Q: What is the starting design, and how does it sit?

A: It is an antibody Fv against an S-protein homolog from Dillenia turbinata, possibly a single domain of it.

Target: METTLCAMAIVLVFANLGGKAMGDQIQVRIQNQLGEAMNIKIHCQTREKDLGSKVIAKGEEIEWRTISTKQGLPYYCDVEWNEGNGFRFKAFSSSKGGRCQSECFWGIREGGPLLLNQHKGTWDLMPFNPLPV

Starting heavy chain (HC) and light chain (LC): VH: EVQLQESGPSLVKPSQTLSLTCSVTGDSDIDDAWSWIRKFPGNKLEYMGYIFPDGRAYYHPSLKSRISITRDTSKNQHYLQLSSVTTEDTATYYCANLDEGYWGEGTLVTVSA VL: DIVLTQSPATLSVTPGDSVSLSCRASQSVDGALHWYQQKSHESPRLLIKYANQLHSGIPSRFSGSGSGTDFTLSINSVETEDFGMYFCQQSLSRTSTFGGGTKLEIK

Predicted structure:
């Protein structure tokens, strides 16, 4: 009994410290969910990091891991498909990340970017700005 | 908390250039589009255009020949210039971040001889 | 441009009434339709974003519905502070547009 209580206390302390120190990252996924089978050109970046431009076919996705704490910089993504269609959206921000749980999973559709609400199982339209051309 | 403040002259003569400044404070994390909107007498709102942090701007087609939206990232300021104004440009001018719902207080600009 | 037609132009009500304001788009804006309140001598105040998402700090008596071309702002039990102008705005296109507004006034 005494040994068990000590072990439980040690585990609780380590879990709290380990969870805080080890759990400060989150995965971001962005999937091409266009209704028509068109490619998306996507370019995500922060002020300090540039993930490069990529082309993803319908149903394909890009993904990366990022720091989820306040020290993490927000990621902005430009997406475009065919001439004259496209938008910019904020794919990650620690100050705005109330809806992500274990990951931020995005679907790109013609009407804008949708974020999977993991608690409700729904796709929620999120803020975006059409690209100026 | 993010705050936006428009500044510039309240009276401009016809044919001159209207120049306004939007000063943003408390915004170190918002790096998206910043807009200019004006409200005419009679409560009609017109979206004038926007600028991205990378300097790309879009302008309403009816204003495209007369409008310029620029930024100075070191000052955290955005600028509106509207050339060749007429009395029909009399309006209250707002800068805004529409995604977050932040609006400046607005500044009335009267175009009159 | 996508034209947003708001109706009615003026709505006269007594505090405590429930009301609905209409915004109709000339073509589909999907879910990119937003609602603002503007009182005299104030800046527009965002109420509802993306058709039905209540903005932070806005009382729950406000709600939004609709998609595509037909959108509604509902105010359940109007309070005296709610009188003023209401505008819809679409952000689907590069050239964002506003509706002509509905004036909510005391009867």
């Amino acid at each position: 009994m005494e040994t068990t209580l000590c072990a439980m206390a040690i585990v609780l302390v380590f879990a709290n410290l380990g969870g805080k120190a080890m759990g400060d990252q989150i995965q971001v996924r962005i999937q091409n969910q266009l209704g028509e089978a068109m490619n998306i050109k996507i370019h995500c970046q922060t002020r300090e990091k540039d993930l490069g431009s990529k082309v993803i076919a319908k149903g394909e996705e890009i993904e990366w891991r990022t720091i989820s704490t306040k020290q993490g910089l927000p990621y902005y993504c430009d997406v475009e498909w065919n001439e004259g269609n496209g938008f910019r959206f904020k794919a990650f921000s620690s100050s705005k990340g109330g809806r992500c749980q274990s990951e931020c999973f995005w679907g790109i559709r013609e009407g804008g970017p949708l974020l999977l609400n993991q608690h409700k199982g729904t796709w929620d339209l999120m803020p975006f700005n059409p690209l100026p051309v | 908390e993010v705050q936006l403040q428009e500044s510039g002259p309240s009276l401009v003569k016809p044919s001159q250039t209207l120049s306004l400044t939007c000063s943003v404070t408390g915004d170190s994390d918002i790096d998206d589009a910043w807009s200019w909107i004006r409200k005419f007498p009679g409560n009609k709102l017109e979206y004038m255009g926007y600028i991205f942090p990378d300097g790309r701007a879009y302008y309403h087609p009816s204003l495209k020949s007369r409008i310029s939206i620029t930024r100075d990232t070191s000052k955290n300021q955005h600028y509106l210039q509207l050339s060749s104004v007429t009395t029909e440009d009399t309006a209250t001018y707002y800068c805004a971040n529409l995604d977050e719902g932040y609006w400046g207080e607005g500044t009335l600009v009267t175009v009159s001889a | 441009d996508i034209v947003l037609t708001q109706s009615p132009a003026t709505l006269s009500v007594t505090p405590g009434d429930s009301v609905s304001l209409s915004c109709r788009a000339s073509q589909s804006v999907d879910g990119a339709l937003h609602w603002y309140q503007q009182k005299s001598h104030e800046s527009p105040r965002l109420l509802i974003k993306y058709a039905n998402q209540l903005h932070s700090g806005i009382p729950s008596r406000f709600s939004g519905s609709g998609s595509g071309t037909d959108f509604t702002l509902s105010i359940n039990s109007v309070e005296t502070e709610d009188f003023g102008m209401y505008f819809c705005q679409q952000s689907l296109s590069r050239t964002s547009t506003f509706g002509g507004g509905t004036k909510l006034e005391i009867k």

Every structure and binding outcome here is computed, not measured. Numbering is sequential along each chain, and residues without HC or LC are the target's. Both chains meet the target's tail, Leu125 to Pro132, while HC loops also reach the strand residues Tyr76, Asp78 and Arg88.

Q: LC Ser91, in CDR-L3, grazes Phe128 and Pro130. Should LC Ser91 to Asp be considered a gain-of-binding variant?

A: No, predicted binding drops sharply, and no reliable pose emerges. A charge beside these nonpolar rings is probably costly.

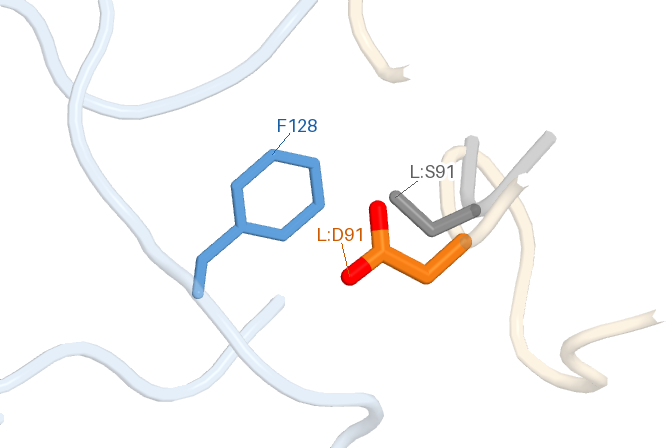
LC Ser91 to Asp beside Phe128, with the old side chain gray, the new orange and the target blue. In every panel, a dashed line is a polar contact in that particular model; the text counts only contacts that most of the models share.

Q: In CDR-H2, HC Pro53 brushes Arg88, while HC Arg56 salt-bridges Asp78, lies near Arg88 and rests on Pro132. Do HC Pro53 to Glu and HC Arg56 to Phe make binding less effective?

A: Yes, far less in the model, with no dependable pose. Phenylalanine cannot keep the salt bridge, though either change could be responsible.

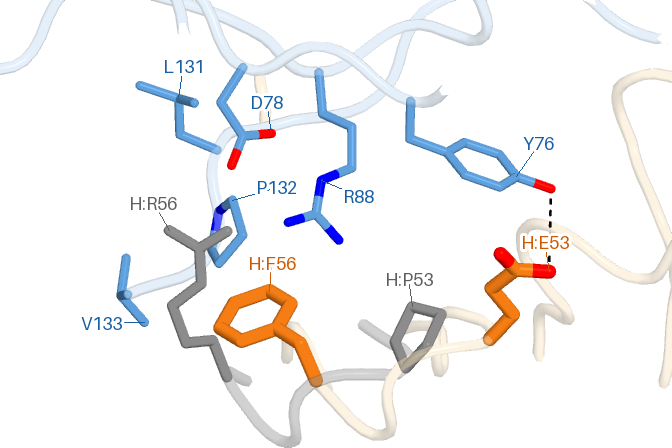
HC Pro53 to Glu and HC Arg56 to Phe near Asp78, Arg88 and Pro132.

Q: LC Gly31 skims Leu125, and LC Ser93 skims Pro130. How do LC Gly31 to Phe and LC Ser93 to Gln fare?

A: Worse, by prediction. Both contacts stay marginal, so they don't explain the loss.

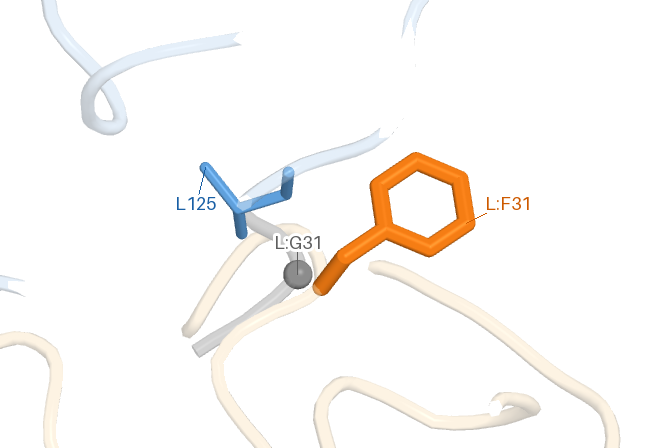
LC Gly31 to Phe beside Leu125.

Q: LC Arg94 hydrogen-bonds to the backbones of Gly84 and Leu131 and lies against Pro130 and Leu131. Is LC Arg94 to Asn, with HC Arg56 to Lys at the Asp78 bridge, a downgrade?

A: Yes, a large predicted one, leaving the pose uncertain. Both replacements lose arginine's reach and multiple hydrogen-bond donors, and either might matter.

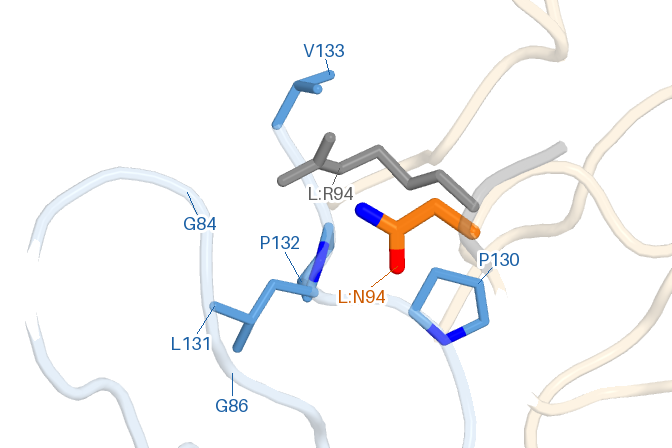
LC Arg94 to Asn near Gly84, Pro130 and Leu131.

Q: HC Phe52 nestles against Arg88, Asn129, Leu131 and Pro132. Does HC Phe52 to Leu, with LC Ser93 to Asn beside Pro130, do anything to binding?

A: Yes, modelled binding weakens greatly, without a credible pose. Losing the broad ring is a plausible cause, but it isn't isolated.

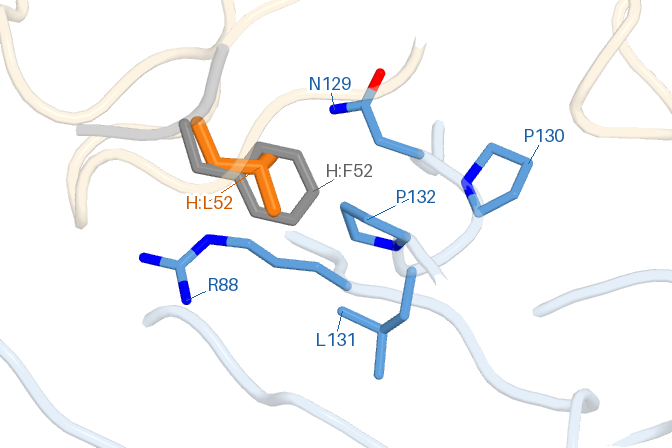
HC Phe52 to Leu among Arg88, Asn129, Leu131 and Pro132.

Q: Would LC Ser93 to Gly alone, at that light Pro130 contact, beat the incumbent?

A: Probably not; it is predicted to fall short. The contact disappears, as does LC Arg94's bond to Leu131, although HC Asp32 gains Tyr76 and Lys90 as partners. Serine may help shape CDR-L3, since larger replacements also appear in losing candidates.

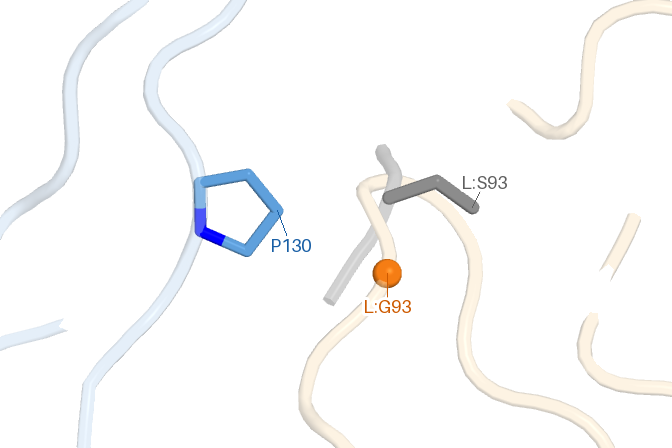
LC Ser93 to Gly near Pro130.

Q: HC Asp54 salt-bridges Arg88 but sits close to the like-charged Asp78. Is HC Asp54 to Glu a gain-of-binding variant?

A: Yes, it gains predicted binding and becomes the incumbent. The bridge stays while the close approach to Asp78 goes, suggesting the longer side chain places its charge better.

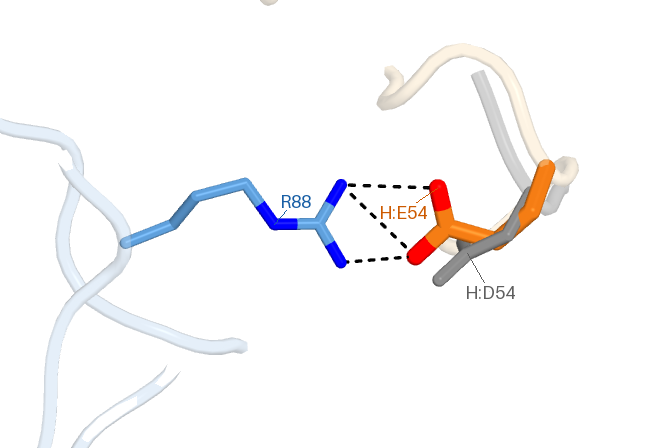
HC Asp54 to Glu beside Arg88.

Q: HC Asp29, in CDR-H1, has no consistent contact. Does HC Asp29 to Tyr make the binder less effective?

A: No, it is predicted to be about equally effective, and the incumbent stays. The tyrosine only grazes Lys90, presumably too lightly to help.

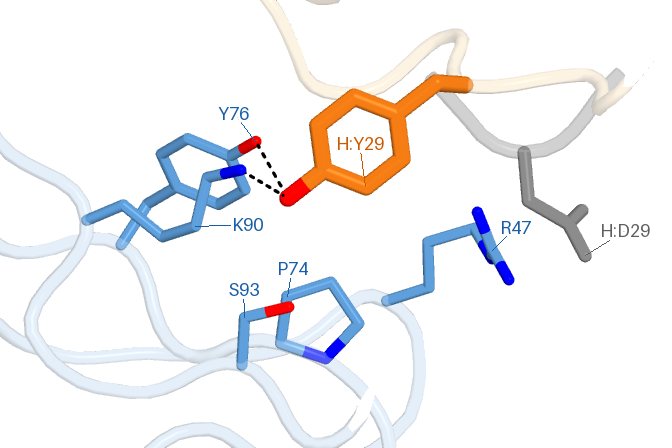
HC Asp29 to Tyr near Tyr76 and Lys90.

Q: LC Tyr50, in CDR-L2, lies along Leu125 to Phe128 and hydrogen-bonds to Phe128's backbone. How does LC Tyr50 to Trp fare with HC Arg56 to Pro at the Asp78 bridge?

A: Far worse in the prediction, with no trustworthy pose. Tryptophan lacks the hydroxyl and proline lacks the charge, so both are suspects.

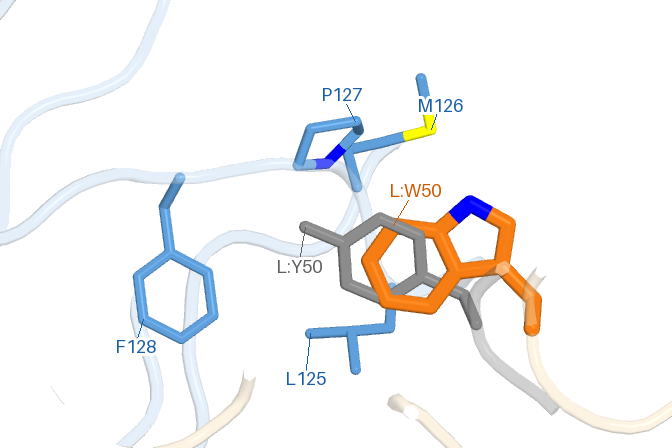
LC Tyr50 to Trp along Leu125 to Phe128.

Q: Is changing both tail-contacting rings, HC Phe52 to Asp and LC Tyr50 to Asp, a downgrade?

A: Yes, a severe computed one, and the pose is unresolved. Small charged groups probably cover this largely nonpolar stretch poorly.

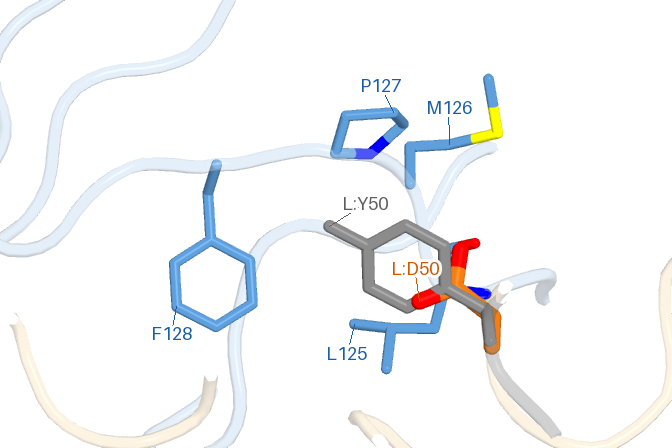
LC Tyr50 to Asp, overlaid on the earlier design's pose, along Leu125 to Phe128.

Q: LC Gln53 hydrogen-bonds to Leu125's backbone. Does LC Gln53 to Asn, with HC Arg56 to Thr at the Asp78 bridge, affect binding?

A: Yes, predicted binding falls steeply, with no convincing pose. Both side chains may be too short for their partners, and threonine is uncharged.

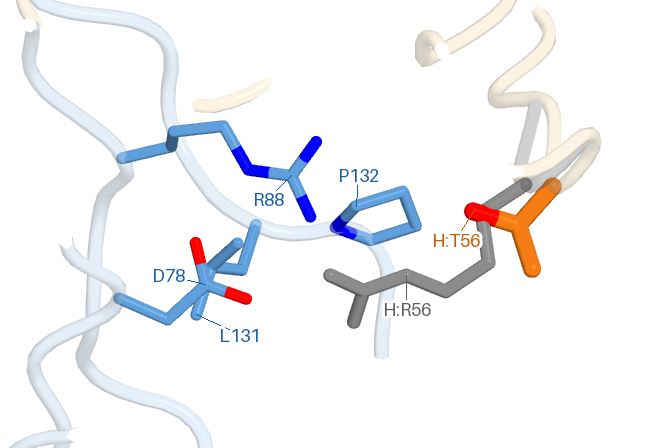
HC Arg56 to Thr, overlaid on the earlier design's pose, near Asp78, Arg88 and Pro132.

Q: Would HC Arg56 to Lys alone, keeping a positive charge by Asp78 and Pro132, beat the incumbent?

A: Probably not; it falls far short in the model and has no reliable pose. Charge alone seems insufficient. Arginine's flat guanidinium may both pair with Asp78 and cover Pro132, which fits every replacement tried here.

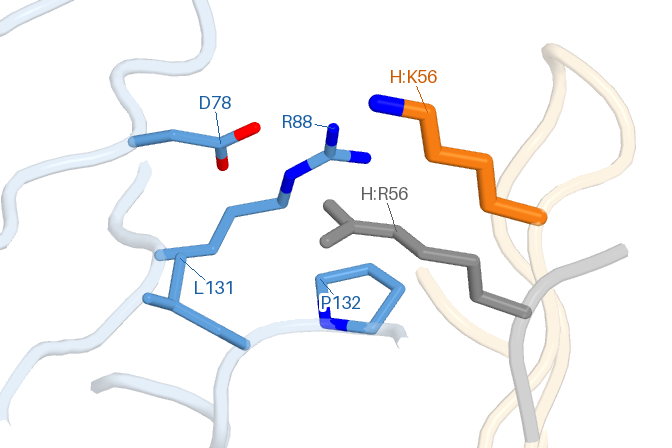
HC Arg56 to Lys near Asp78, Arg88 and Pro132.

Q: HC Pro53 brushes Arg88, and HC Leu98, in CDR-H3, has no lasting contact. Do HC Pro53 to Tyr and HC Leu98 to Gln make a gain-of-binding variant?

A: Yes, predicted binding improves, and both carry forward. HC Tyr53 rests against Arg47, while HC Gln98 has no steady partner. An aromatic ring suits arginine's flat face, but the credit can't be divided.

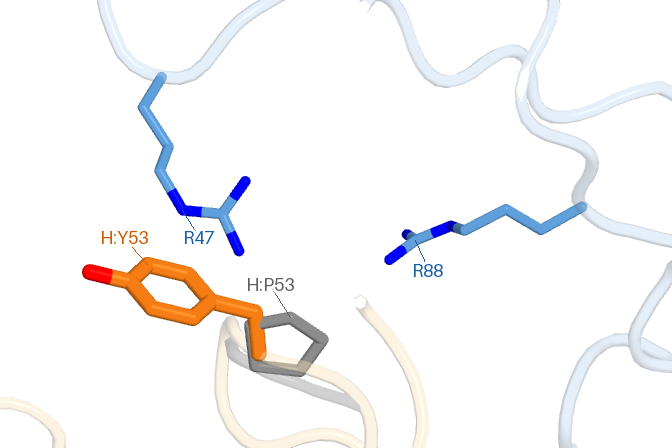
HC Pro53 to Tyr near Arg47 and Arg88.

Q: HC Ile30 now leans on Arg47, and its backbone hydrogen-bonds to Tyr76. Does HC Ile30 to Thr make the binder less effective?

A: No, predicted binding is about level, so isoleucine stays. Threonine keeps the backbone bond and leans on Pro74 instead. HC Asp29 and HC Asp31 gain backbone bonds to Arg47, and HC Gln98 bonds to Asn129, but LC Gln53 loses a bond to Arg99. These shifts may cancel.

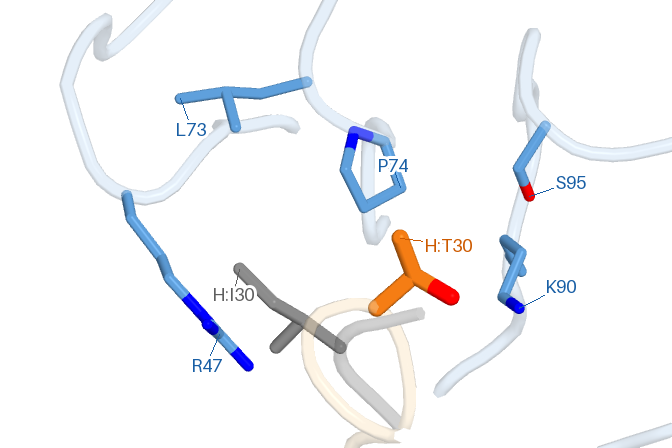
HC Ile30 to Thr near Arg47 and Pro74.

Q: HC Asp99 touches Pro127 and hydrogen-bonds to Asn129, while LC Gly31 skims Leu125. How do HC Asp99 to Ile and LC Gly31 to Gln fare?

A: About equally by prediction, so neither is kept. Isoleucine contacts Pro127 and Phe128 but gives up the hydrogen bond, perhaps an even trade. LC Gln31 still only skims Leu125, and LC Gln53 loses Arg99.

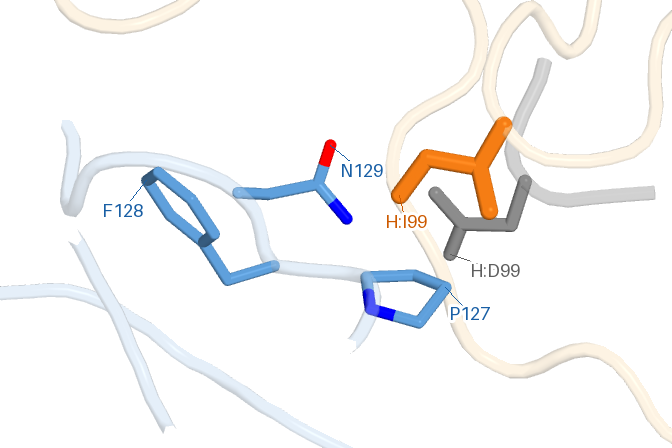
HC Asp99 to Ile beside Pro127, Phe128 and Asn129.

Q: LC Ser96, in CDR-L3, has no steady contact. Is LC Ser96 to Leu, with HC Asp99 to Ile beside Pro127 and Asn129, a downgrade?

A: No, a predicted upgrade, and both changes join the incumbent. HC Ile99 covers Pro127 to Asn129, LC Leu96 grazes Pro130, and HC Asp32 and HC Gln98 hydrogen-bond to Asn129. Nonpolar cover with replacement polar partners may explain the gain, though neither change is tested alone.

There are apparent costs: HC Glu54 nears Asp78, LC Tyr50 loses Met126, and the bonds from LC Gln53 to Arg99 and LC Arg94 to Leu131 disappear.

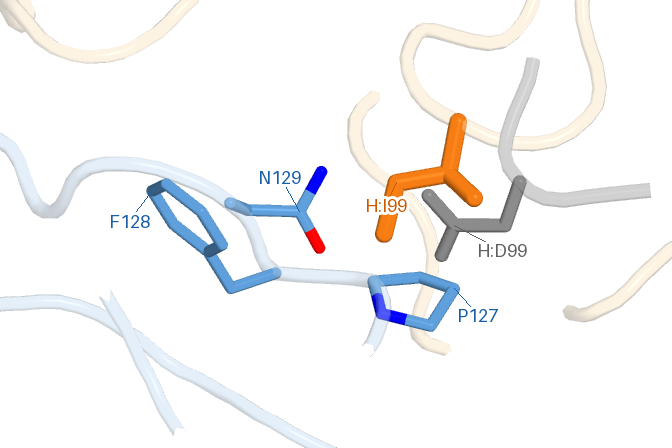
HC Asp99 to Ile against Pro127, Phe128 and Asn129.

Q: HC Ala57 just reaches Pro132. Does HC Ala57 to Arg do anything to binding?

A: Not really; it is neutral in the model and isn't kept. The contact remains faint, so the added length probably goes unused.

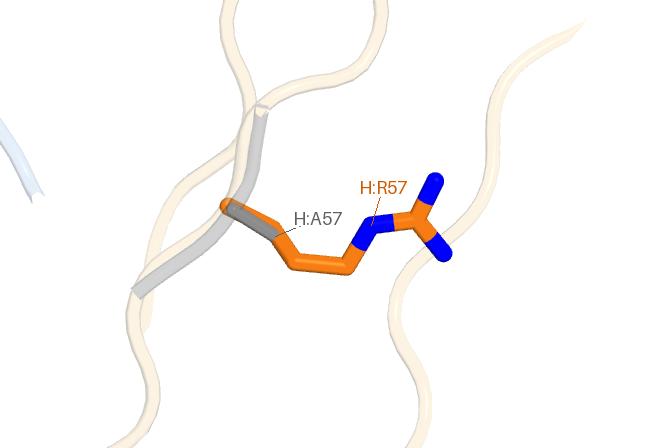
HC Ala57 to Arg, with no target residue near enough to be drawn.

Q: Which design is best overall?

A: The one carrying HC Pro53 to Tyr, HC Asp54 to Glu, HC Leu98 to Gln, HC Asp99 to Ile and LC Ser96 to Leu. It is predicted to bind far better than the start, with a confidently modelled interface.

Final sequences: VH: EVQLQESGPSLVKPSQTLSLTCSVTGDSDIDDAWSWIRKFPGNKLEYMGYIFYEGRAYYHPSLKSRISITRDTSKNQHYLQLSSVTTEDTATYYCANQIEGYWGEGTLVTVSA VL: DIVLTQSPATLSVTPGDSVSLSCRASQSVDGALHWYQQKSHESPRLLIKYANQLHSGIPSRFSGSGSGTDFTLSINSVETEDFGMYFCQQSLSRTLTFGGGTKLEIK

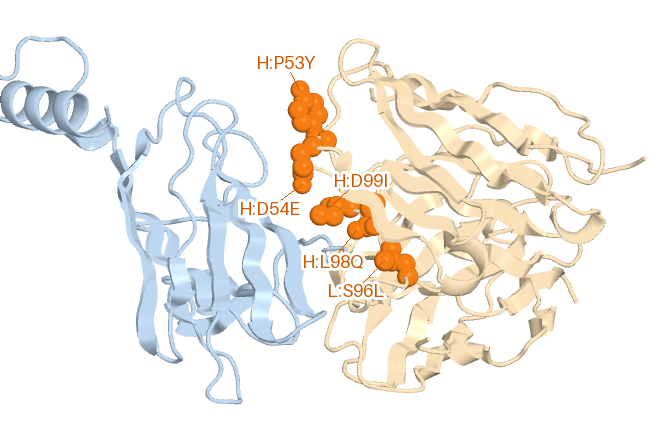
The final complex, with the target pale blue, the binder pale orange and changed side chains as orange spheres.

Q: What does this target want from a binder?

A: The predictions favor covering its tail with aromatics at HC Phe52 and LC Tyr50, supported by nonpolar HC Ile99 and LC Leu96, while HC Asp32 and HC Gln98 hydrogen-bond to Asn129. They favor arginine at HC position 56 for Asp78, glutamate at HC position 54 for Arg88, and probably a ring at HC position 53 against Arg47.

They disfavor replacing HC Arg56, even with lysine, putting aspartate at LC position 91, or swapping LC Ser93 for glycine. Replacing HC Phe52, LC Tyr50 or LC Arg94 also looks risky, though that evidence comes only from paired changes. Extra bulk at the fringe, as at HC positions 29 and 57, brings no predicted benefit.